# Designing a Minibinder for a Falsigemmobacter Lipocalin

The binder covers a patch of a Falsigemmobacter lipocalin made of a helix, neighbouring strands and several loops, where aromatic and methionine side chains mix with charged ones. The binder has 75 residues and meets this surface with its own strands and loops.

Target sequence: MPRLKHPGLWLALLLAGCSAAPVAQRVALRDPAIPIYSMAGLNPARLHGTWTEAAHVAAPGAASCAPGRLSIRPEGDRLRLSGQLCRAGRATPVNRAARYIGNGRLQVEGEAEAWWVIWADYDNRSVILATPSGSFASVLDRGVMPADRRKAARDMLAYNGYRADLLR

Starting binder: MKKLIEKLKTLDKEELKKFFGVEDDGDSFTAKVKLKEGNLFVHYYRSDNKLLVAYHKDNTQDQYWIKVKKEKKKK

Folding the sequences together gives this model.
């Protein structure tokens, strides 16, 4: 839908079926009309250590992306994020400082949008990183993720508006 | 939330399925519950015999974890 230059044109009900955005170039990984939720009260120490990317939400048609690996280590009053993630199916290196800003949210250097922890398992085994825009989602695990936990992660992603059919 | 969590602690897996209105679909289940304020996401982890109850409001969630009562052998 084009942005109207003349808001007094109330006859805009006959909008020429214009796409609101260049949809062919970007496929939304989550529905922005569905709320997204981060973990209140998450202790950031629970994020420390090495994580294997057990699954990720990939753009339709994305090439195969080998499971990523992310190390999260304390670094002064911040965290050091290093390794690689499959962001929308694209292998993406990570070497960034981040600040835990509460409520399961990380302010990552060089990122316009905070990364949200939308799920962390009770035993510090699995977490999900996501963003409000749905620019990516990574399911991280300490080892080999059991099937029922993977199902829970898929359901949690869907609950937060992600297209669970795009989870690889 | 405290009263609900205490109630859920008294239920075994099959009673939890009944409580949340979940049809028998195996050893694990997911349920969503609309509340007056906020929503619940509920998931039973069969591998750990634990129930996640996640309360969602104001773009955050609070998690409650329950060790599910073992089923009685009468069944």
């Amino acid at each position: 839908m084009p942005r109207l230059k003349h808001p007094g044109l109330w006859l805009a009900l006959l909008l020429a079926g214009c796409s609101a955005a260049p949809v062919a170039q970007r496929v939304a990984l989550r529905d922005p009309a569905i709320p997204i939720y981060s973990m209140a009260g998450l202790n950031p120490a629970r994020l420390h250590g090495t994580w294997t990317e057990a699954a990720h939400v990939a753009a339709p048609g994305a090439a195969s992306c080998a499971p990523g690996r992310l190390s999260i280590r304390p670094e002064g009053d911040r965290l050091r994020l290093s390794g690689q993630l499959c962001r929308a199916g694209r292998a993406t290196p990570v070497n960034r400082a981040a600040r835990y800003i509460g409520n399961g949210r990380l302010q990552v250097e060089g990122e316009a949008e905070a990364w949200w922890v939308i799920w962390a398992d009770y035993d510090n085994r699995s977490v999900i990183l996501a963003t409000p825009s749905g620019s990516f989602a990574s399911v991280l695990d300490r080892g080999v993720m059991p099937a029922d936990r993977r199902k829970a992660a898929r359901d949690m992603l869907a609950y937060n508006g992600y297209r669970a059919d795009l989870l690889r | 939330m405290k009263k609900l969590i205490e109630k859920l602690k008294t239920l075994d897996k099959e009673e939890l399925k009944k409580f949340f209105g979940v049809e028998d679909d195996g050893d694990s289940f997911t349920a969503k519950v609309k509340l007056k304020e906020g929503n619940l996401f509920v998931h039973y982890y069969r591998s750990d015999n634990k129930l996640l109850v996640a309360y969602h409001k104001d773009n955050t969630q609070d998690q409650y974890w329950i060790k599910v009562k073992k089923e009685k052998k009468k069944k």

All structures here are modelled, and every verdict on binding is a prediction drawn from them, not a measurement. Each step makes substitutions in the template, the best design up to that point, and is compared with it.

## 1. Asn59→Asp

Q: Binder loop residue Asn59 hydrogen-bonds to the backbone of target Ile36, packs against Trp116, and uses its own backbone to bond with Ser38 and Arg105. What does Asn59→Asp do?

A: Predicted affinity is about the same, and the template stays. Asp59 keeps the bonds made by its backbone and forms a salt bridge with Arg105, but gives up Ile36 and Trp116. The exchange appears to be even.

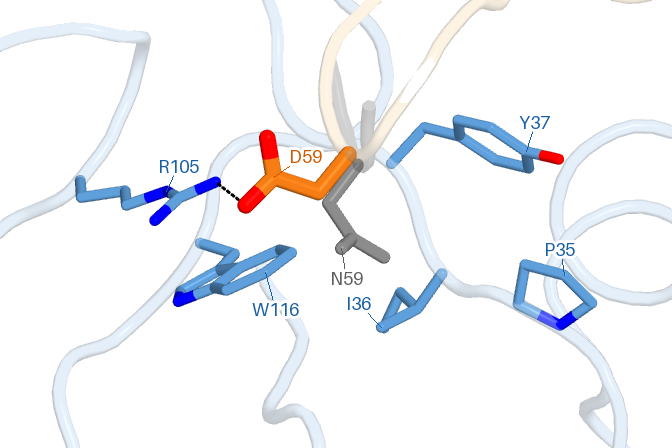
Asn59→Asp near target Ile36, Arg105 and Trp116, with the old side chain in gray, the new one in orange and target residues in blue. Dashes in these pictures mark polar contacts in a single prediction; only those that persist from model to model count as bonds in the text.

## 2. Asn39→Leu

Q: Asn39, on the binder's second strand, only grazes target Tyr37 and Tyr159. How does the hydrophobic substitution Asn39→Leu fare?

A: It ranks lower and is dropped. Leu39 packs against Tyr159, but binder Phe41 loses its contact with that ring. The leucine may simply displace a better partner.

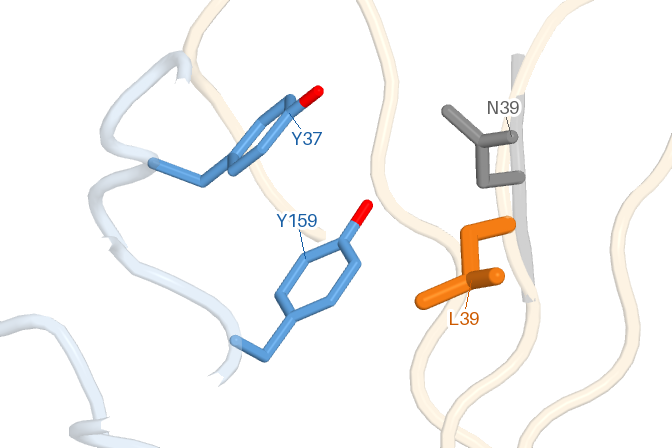
Asn39→Leu beside target Tyr37 and Tyr159.

## 3. Arg46→Leu/Gln61→Arg

Q: The backbone of binder loop residue Arg46 bonds to target Asp148. Gln61, on the fourth strand, pairs backbone to backbone with target Ser38 and Ala40, bonds to the Ile118 backbone and packs against Met39. What follows from Arg46→Leu/Gln61→Arg?

A: The ranking hardly moves, so neither is kept. All those contacts persist, and Arg61 also reaches Met156. Both positions work largely through their backbones, which may explain the tolerance.

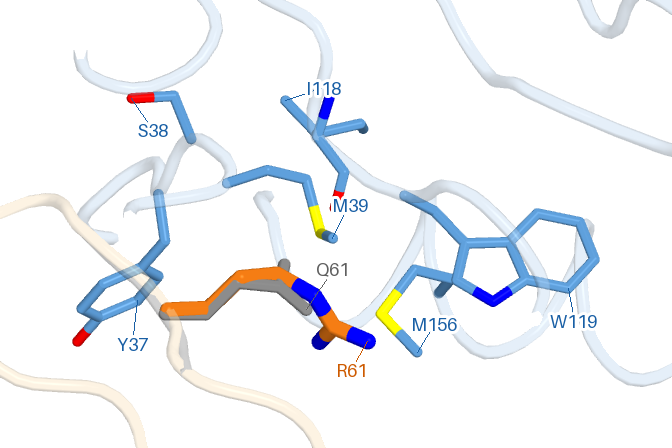
Gln61→Arg among target Ser38, Met39, Ile118 and Met156.

## 4. Asn59→Tyr/Trp65→Asp

Q: Binder Asn59 lies against target Ile36 and Trp116, while Trp65, on the fourth strand, rests on target Asp121 and Tyr122. What is the effect of Asn59→Tyr/Trp65→Asp?

A: The pair is expected to reduce affinity and is set aside. Tyr59 packs against Pro35 and Trp116 but lacks the Ile36 bond. Asp65 touches only Tyr122, and binder Asp48 loses its hydrogen bond to that tyrosine. Replacing a broad ring with an acid near Asp121 is a plausible cost, though either substitution could be responsible.

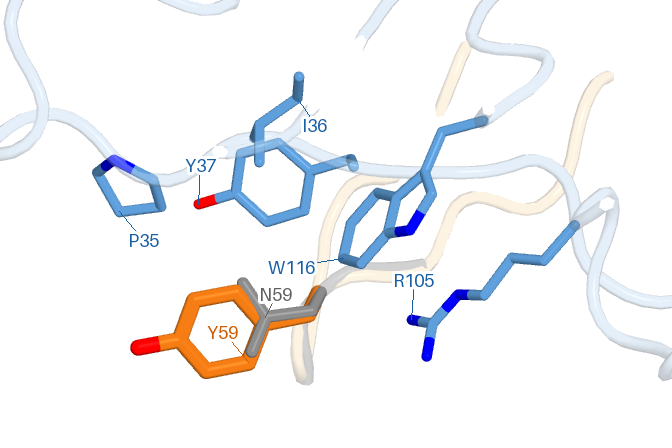
Asn59→Tyr near target Pro35, Ile36 and Trp116.

## 5. Phe41→Arg/Lys57→Arg

Q: Binder Phe41, on the second strand, lies across Asp155, Met156 and Tyr159 of the target helix. Lys57, on the third, just brushes target Tyr37. Where does Phe41→Arg/Lys57→Arg rank?

A: Lower, so the template is unchanged. Arg41 reaches Met156 and Tyr159 but leaves Asp155, and Arg57 stays peripheral. Binder Gln61 gains a bond to the Tyr37 backbone, while Thr30 and Tyr45 lose theirs to target Asp155 and Trp119. A flexible, charged chain probably covers the helix less well than a ring.

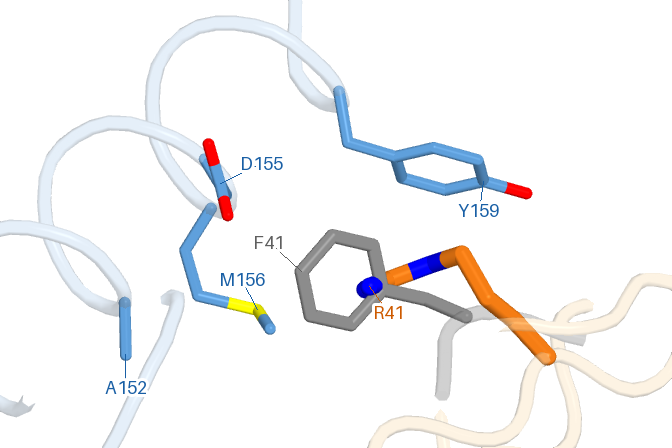
Phe41→Arg against target Asp155, Met156 and Tyr159.

## 6. Thr60→Ile/Asp62→Ile

Q: On the binder's fourth strand, Thr60 packs against target Asn103, and Asp62 sits at the fringe of target Ala40. What comes of Thr60→Ile/Asp62→Ile?

A: A predicted gain, and this becomes the template. Ile60 covers Ala40 as well as Asn103, Ile62 stays at the fringe, and binder Gln61 slips off target Met39. Isoleucine favors strand geometry and adds nonpolar surface, so it may steady the strand that pairs with the target. The two contributions cannot be separated.

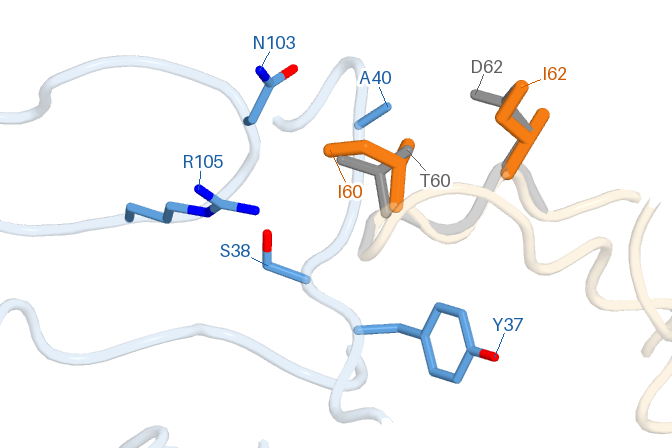
Thr60→Ile/Asp62→Ile near target Ala40 and Asn103.

## 7. Lys32→Ile/Gln61→Asn

Q: Lys32, on the binder's first strand, packs against target Tyr159, and Gln61 bonds to the backbones of target Ser38, Ala40 and Ile118. Does Lys32→Ile/Gln61→Asn alter the prediction?

A: Predicted affinity is higher, and both are carried forward. Each new residue keeps its predecessor's contacts, and binder Asn39 now hydrogen-bonds to Tyr159. That bond could help, as could a nonpolar neighbour for the tyrosine ring, but neither substitution can claim the credit alone.

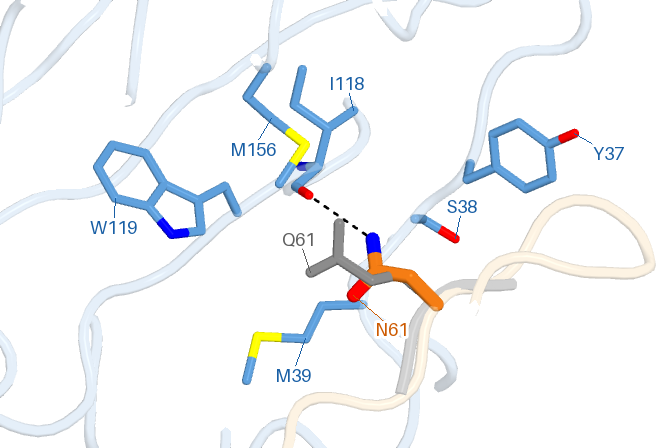
Gln61→Asn near target Ser38, Met39 and Ile118.

## 8. His43→Glu/Ile60→Val

Q: His43, on the binder's second strand, touches Ala152 of the target helix, and Ile60 covers target Ala40 and Asn103. How does His43→Glu/Ile60→Val compare?

A: It ranks about level and is not adopted. Val60 keeps the same partners. Glu43 packs against Ala152 and Asp155 and forms a salt bridge with Lys151, but repulsion from Asp155 may cancel that attraction.

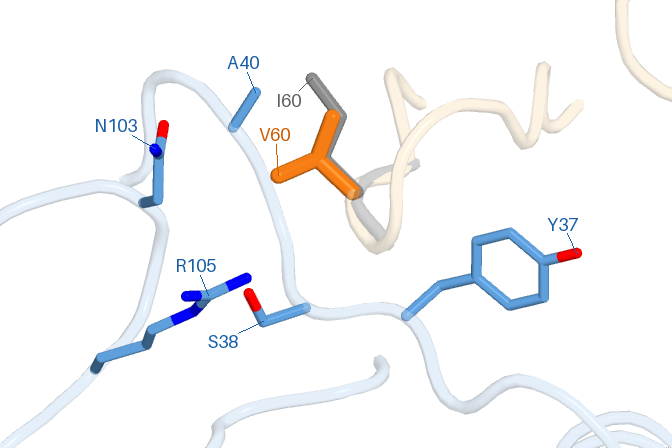
Ile60→Val beside target Ala40 and Asn103.

## 9. Asp58→Tyr

Q: Binder loop residue Asp58 makes only glancing contact with target Tyr37. What happens with Asp58→Tyr?

A: The substitution is predicted to destabilize the complex and is discarded. Tyr58 is just as peripheral, so the contacts do not explain the result.

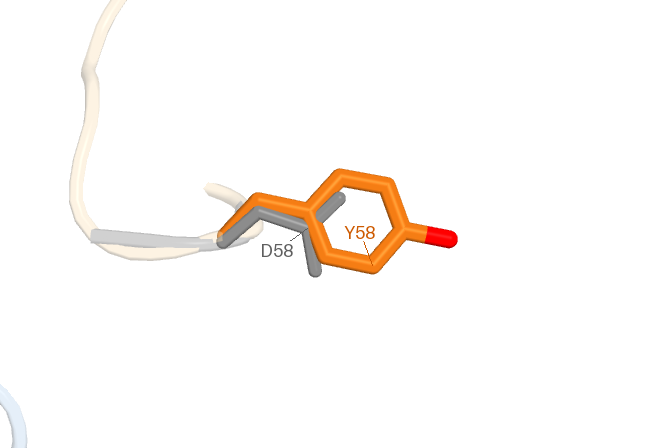
Asp58→Tyr, with no target residue close enough to be drawn.

## 10. Phe41→Asn

Q: Binder Phe41 spans target Asp155, Met156 and Tyr159. What does a small polar side chain, Phe41→Asn, do here?

A: Predicted affinity is lower, and Phe41 stays. Asn41 scarcely reaches Met156 and Tyr159. With no accompanying substitution, this is direct support for the value of the ring's packing, and it agrees with step 5.

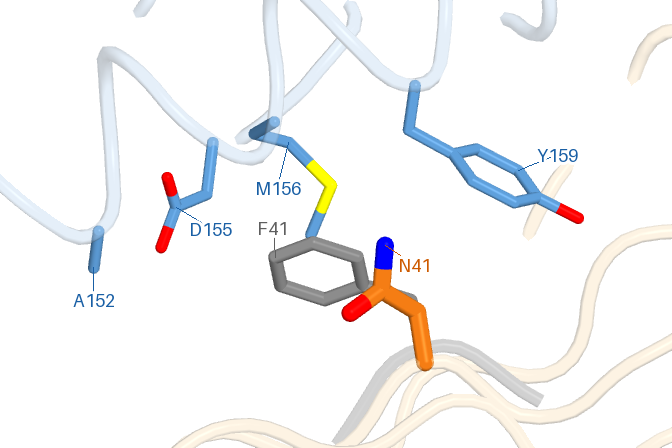
Phe41→Asn facing target Asp155, Met156 and Tyr159.

## 11. Ile60→Asp/Trp65→Val

Q: Binder Ile60 contacts target Ala40 and Asn103, and Trp65 contacts target Asp121 and Tyr122. What is the verdict on Ile60→Asp/Trp65→Val?

A: A predicted loss, leaving the template as it is. Asp60 retains only Ala40, and Val65 only Tyr122. Binder Tyr45 shifts from Ala152 toward Asp121 and Tyr122, and Ser47 loses its bonds to target Asp148. Reduced packing is a likely cause, although its share at each position is unclear.

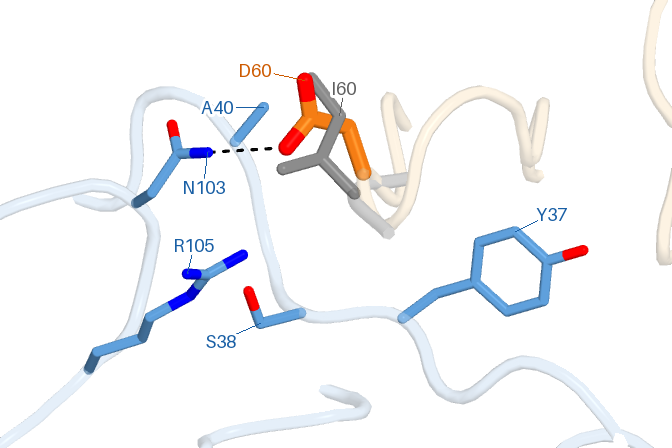
Ile60→Asp near target Ala40 and Asn103.

## 12. Ser28→Asp/Arg46→Phe

Q: In the binder's loops, Ser28 skims target Asp148 and Lys151, and the Arg46 backbone bonds to Asp148. What does Ser28→Asp/Arg46→Phe bring?

A: No appreciable predicted change, and the template stands. Asp28 packs against both residues and forms a salt bridge with Lys151, perhaps worth little at an edge where water competes. Phe46 preserves the backbone bond, as leucine did.

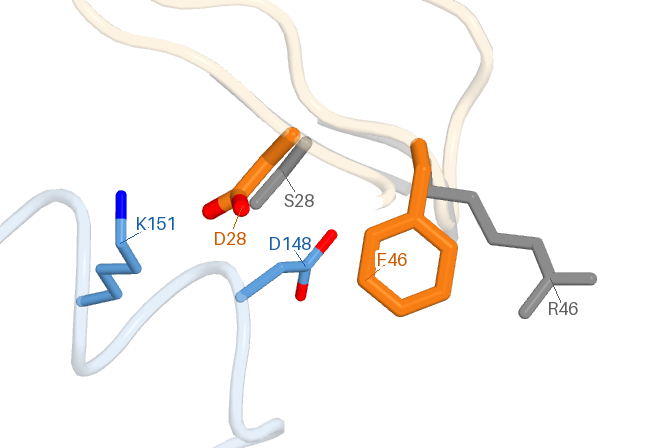
Ser28→Asp/Arg46→Phe near target Asp148 and Lys151.

## 13. His43→Phe

Q: Binder His43 meets the target helix at Ala152. How does exchanging one ring for another, His43→Phe, turn out?

A: It is expected to enhance affinity and joins the template. Phe43 packs against Asp148 and Lys151 as well as Ala152. Alanine's small side chain leaves room, and the larger, nonpolar ring probably fills it better, leaning on the carbon portions of the charged neighbours.

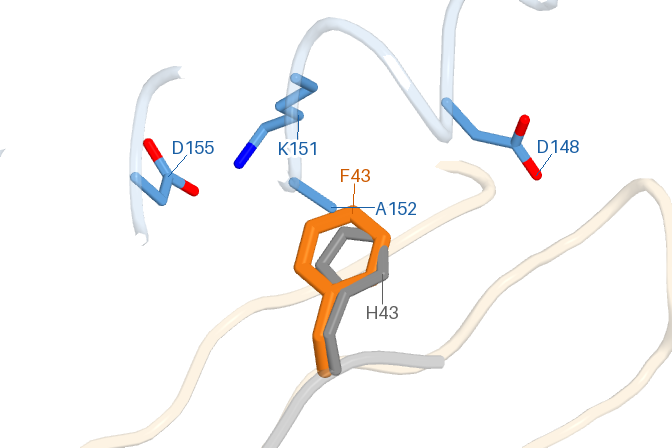
His43→Phe against target Asp148, Lys151 and Ala152.

## 14. Phe43→Trp/Tyr45→Trp

Q: Binder Phe43 covers target Asp148, Lys151 and Ala152. Further along the same strand, Tyr45 packs against target Trp119, Arg149 and Ala152. What results from enlarging both, Phe43→Trp/Tyr45→Trp?

A: The design ranks far lower and is abandoned. Trp43 takes over Tyr45's former partners, while Trp45 moves to Asp148 and Arg149. Binder Arg46 and Ser47 lose their hydrogen bonds to Asp148. The two bulky rings seem to crowd the site and pull the adjoining loop out of position.

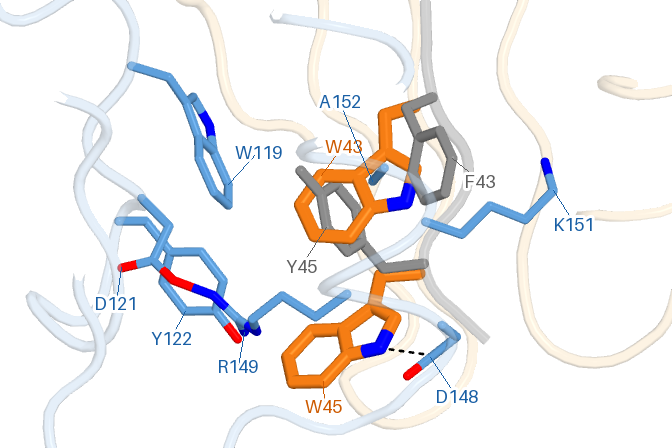
Phe43→Trp/Tyr45→Trp among target Trp119, Asp148, Arg149 and Ala152.

## 15. Tyr45→Arg/His56→Tyr

Q: Binder Tyr45 sits against target Trp119, Arg149 and Ala152, and His56, on the third strand, against target Tyr37, Met156 and Tyr159. How does Tyr45→Arg/His56→Tyr perform?

A: Predicted affinity is lower, and neither is retained. Arg45 forms a salt bridge with Asp121, but gives up the ring's packing and lies near the like charge of Arg149. Tyr56 loses Met156, and the backbone bonds from binder residues 46 and 47 to Asp148 disappear. Together these changes probably outweigh the new charge pair.

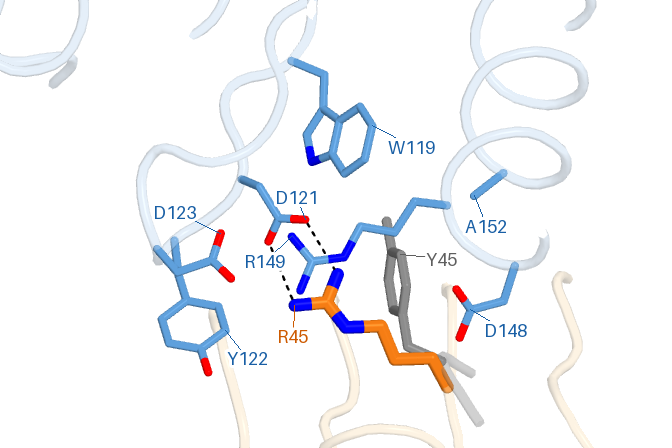
Tyr45→Arg near target Trp119, Asp121 and Arg149.

## The resulting design

The best design is the template from step 13, carrying Lys32→Ile/His43→Phe/Thr60→Ile/Gln61→Asn/Asp62→Ile. It ranks far higher than the starting binder, and its interface is predicted with confidence.

Final binder: MKKLIEKLKTLDKEELKKFFGVEDDGDSFTAIVKLKEGNLFVFYYRSDNKLLVAYHKDNINIQYWIKVKKEKKKK

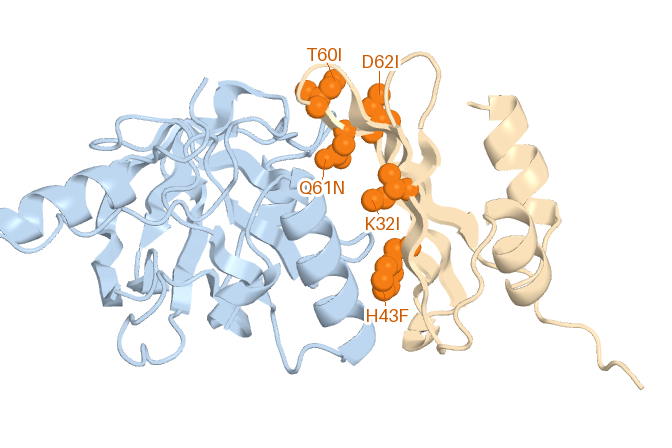
The final complex, with the target in pale blue, the binder in pale orange and side chains that differ from the start as orange spheres.

## What this target wants

Along the target helix, the predictions favor well-fitted aromatic rings: binder Phe41 over Met156 and Tyr159, Phe43 over Ala152, and Tyr45 against Trp119 and Arg149. The first two are supported by single substitutions, the last only by paired ones. Binder Ile32, Asn39 and His56 surround target Tyr159, and Thr30 bonds to Asp155.

The models also favor backbone pairing of binder residues 59 and 61 with target Ser38 and Ala40, with a branched nonpolar side chain at 60. Isoleucine at 62 and asparagine at 61 each belong to a favored pair. The loop at binder 46–48 should keep its bonds to target Asp148, Arg149 and Tyr122, although the side chain at 46 can vary. Trp65 appears worth keeping against Asp121 and Tyr122.

The predictions argue against polar or charged replacements for Phe41, tryptophans at both 43 and 45, leucine at 39 and tyrosine at 58. No design that added a salt bridge ranked higher, so close packing that preserves the backbone hydrogen bonds looks the more promising route.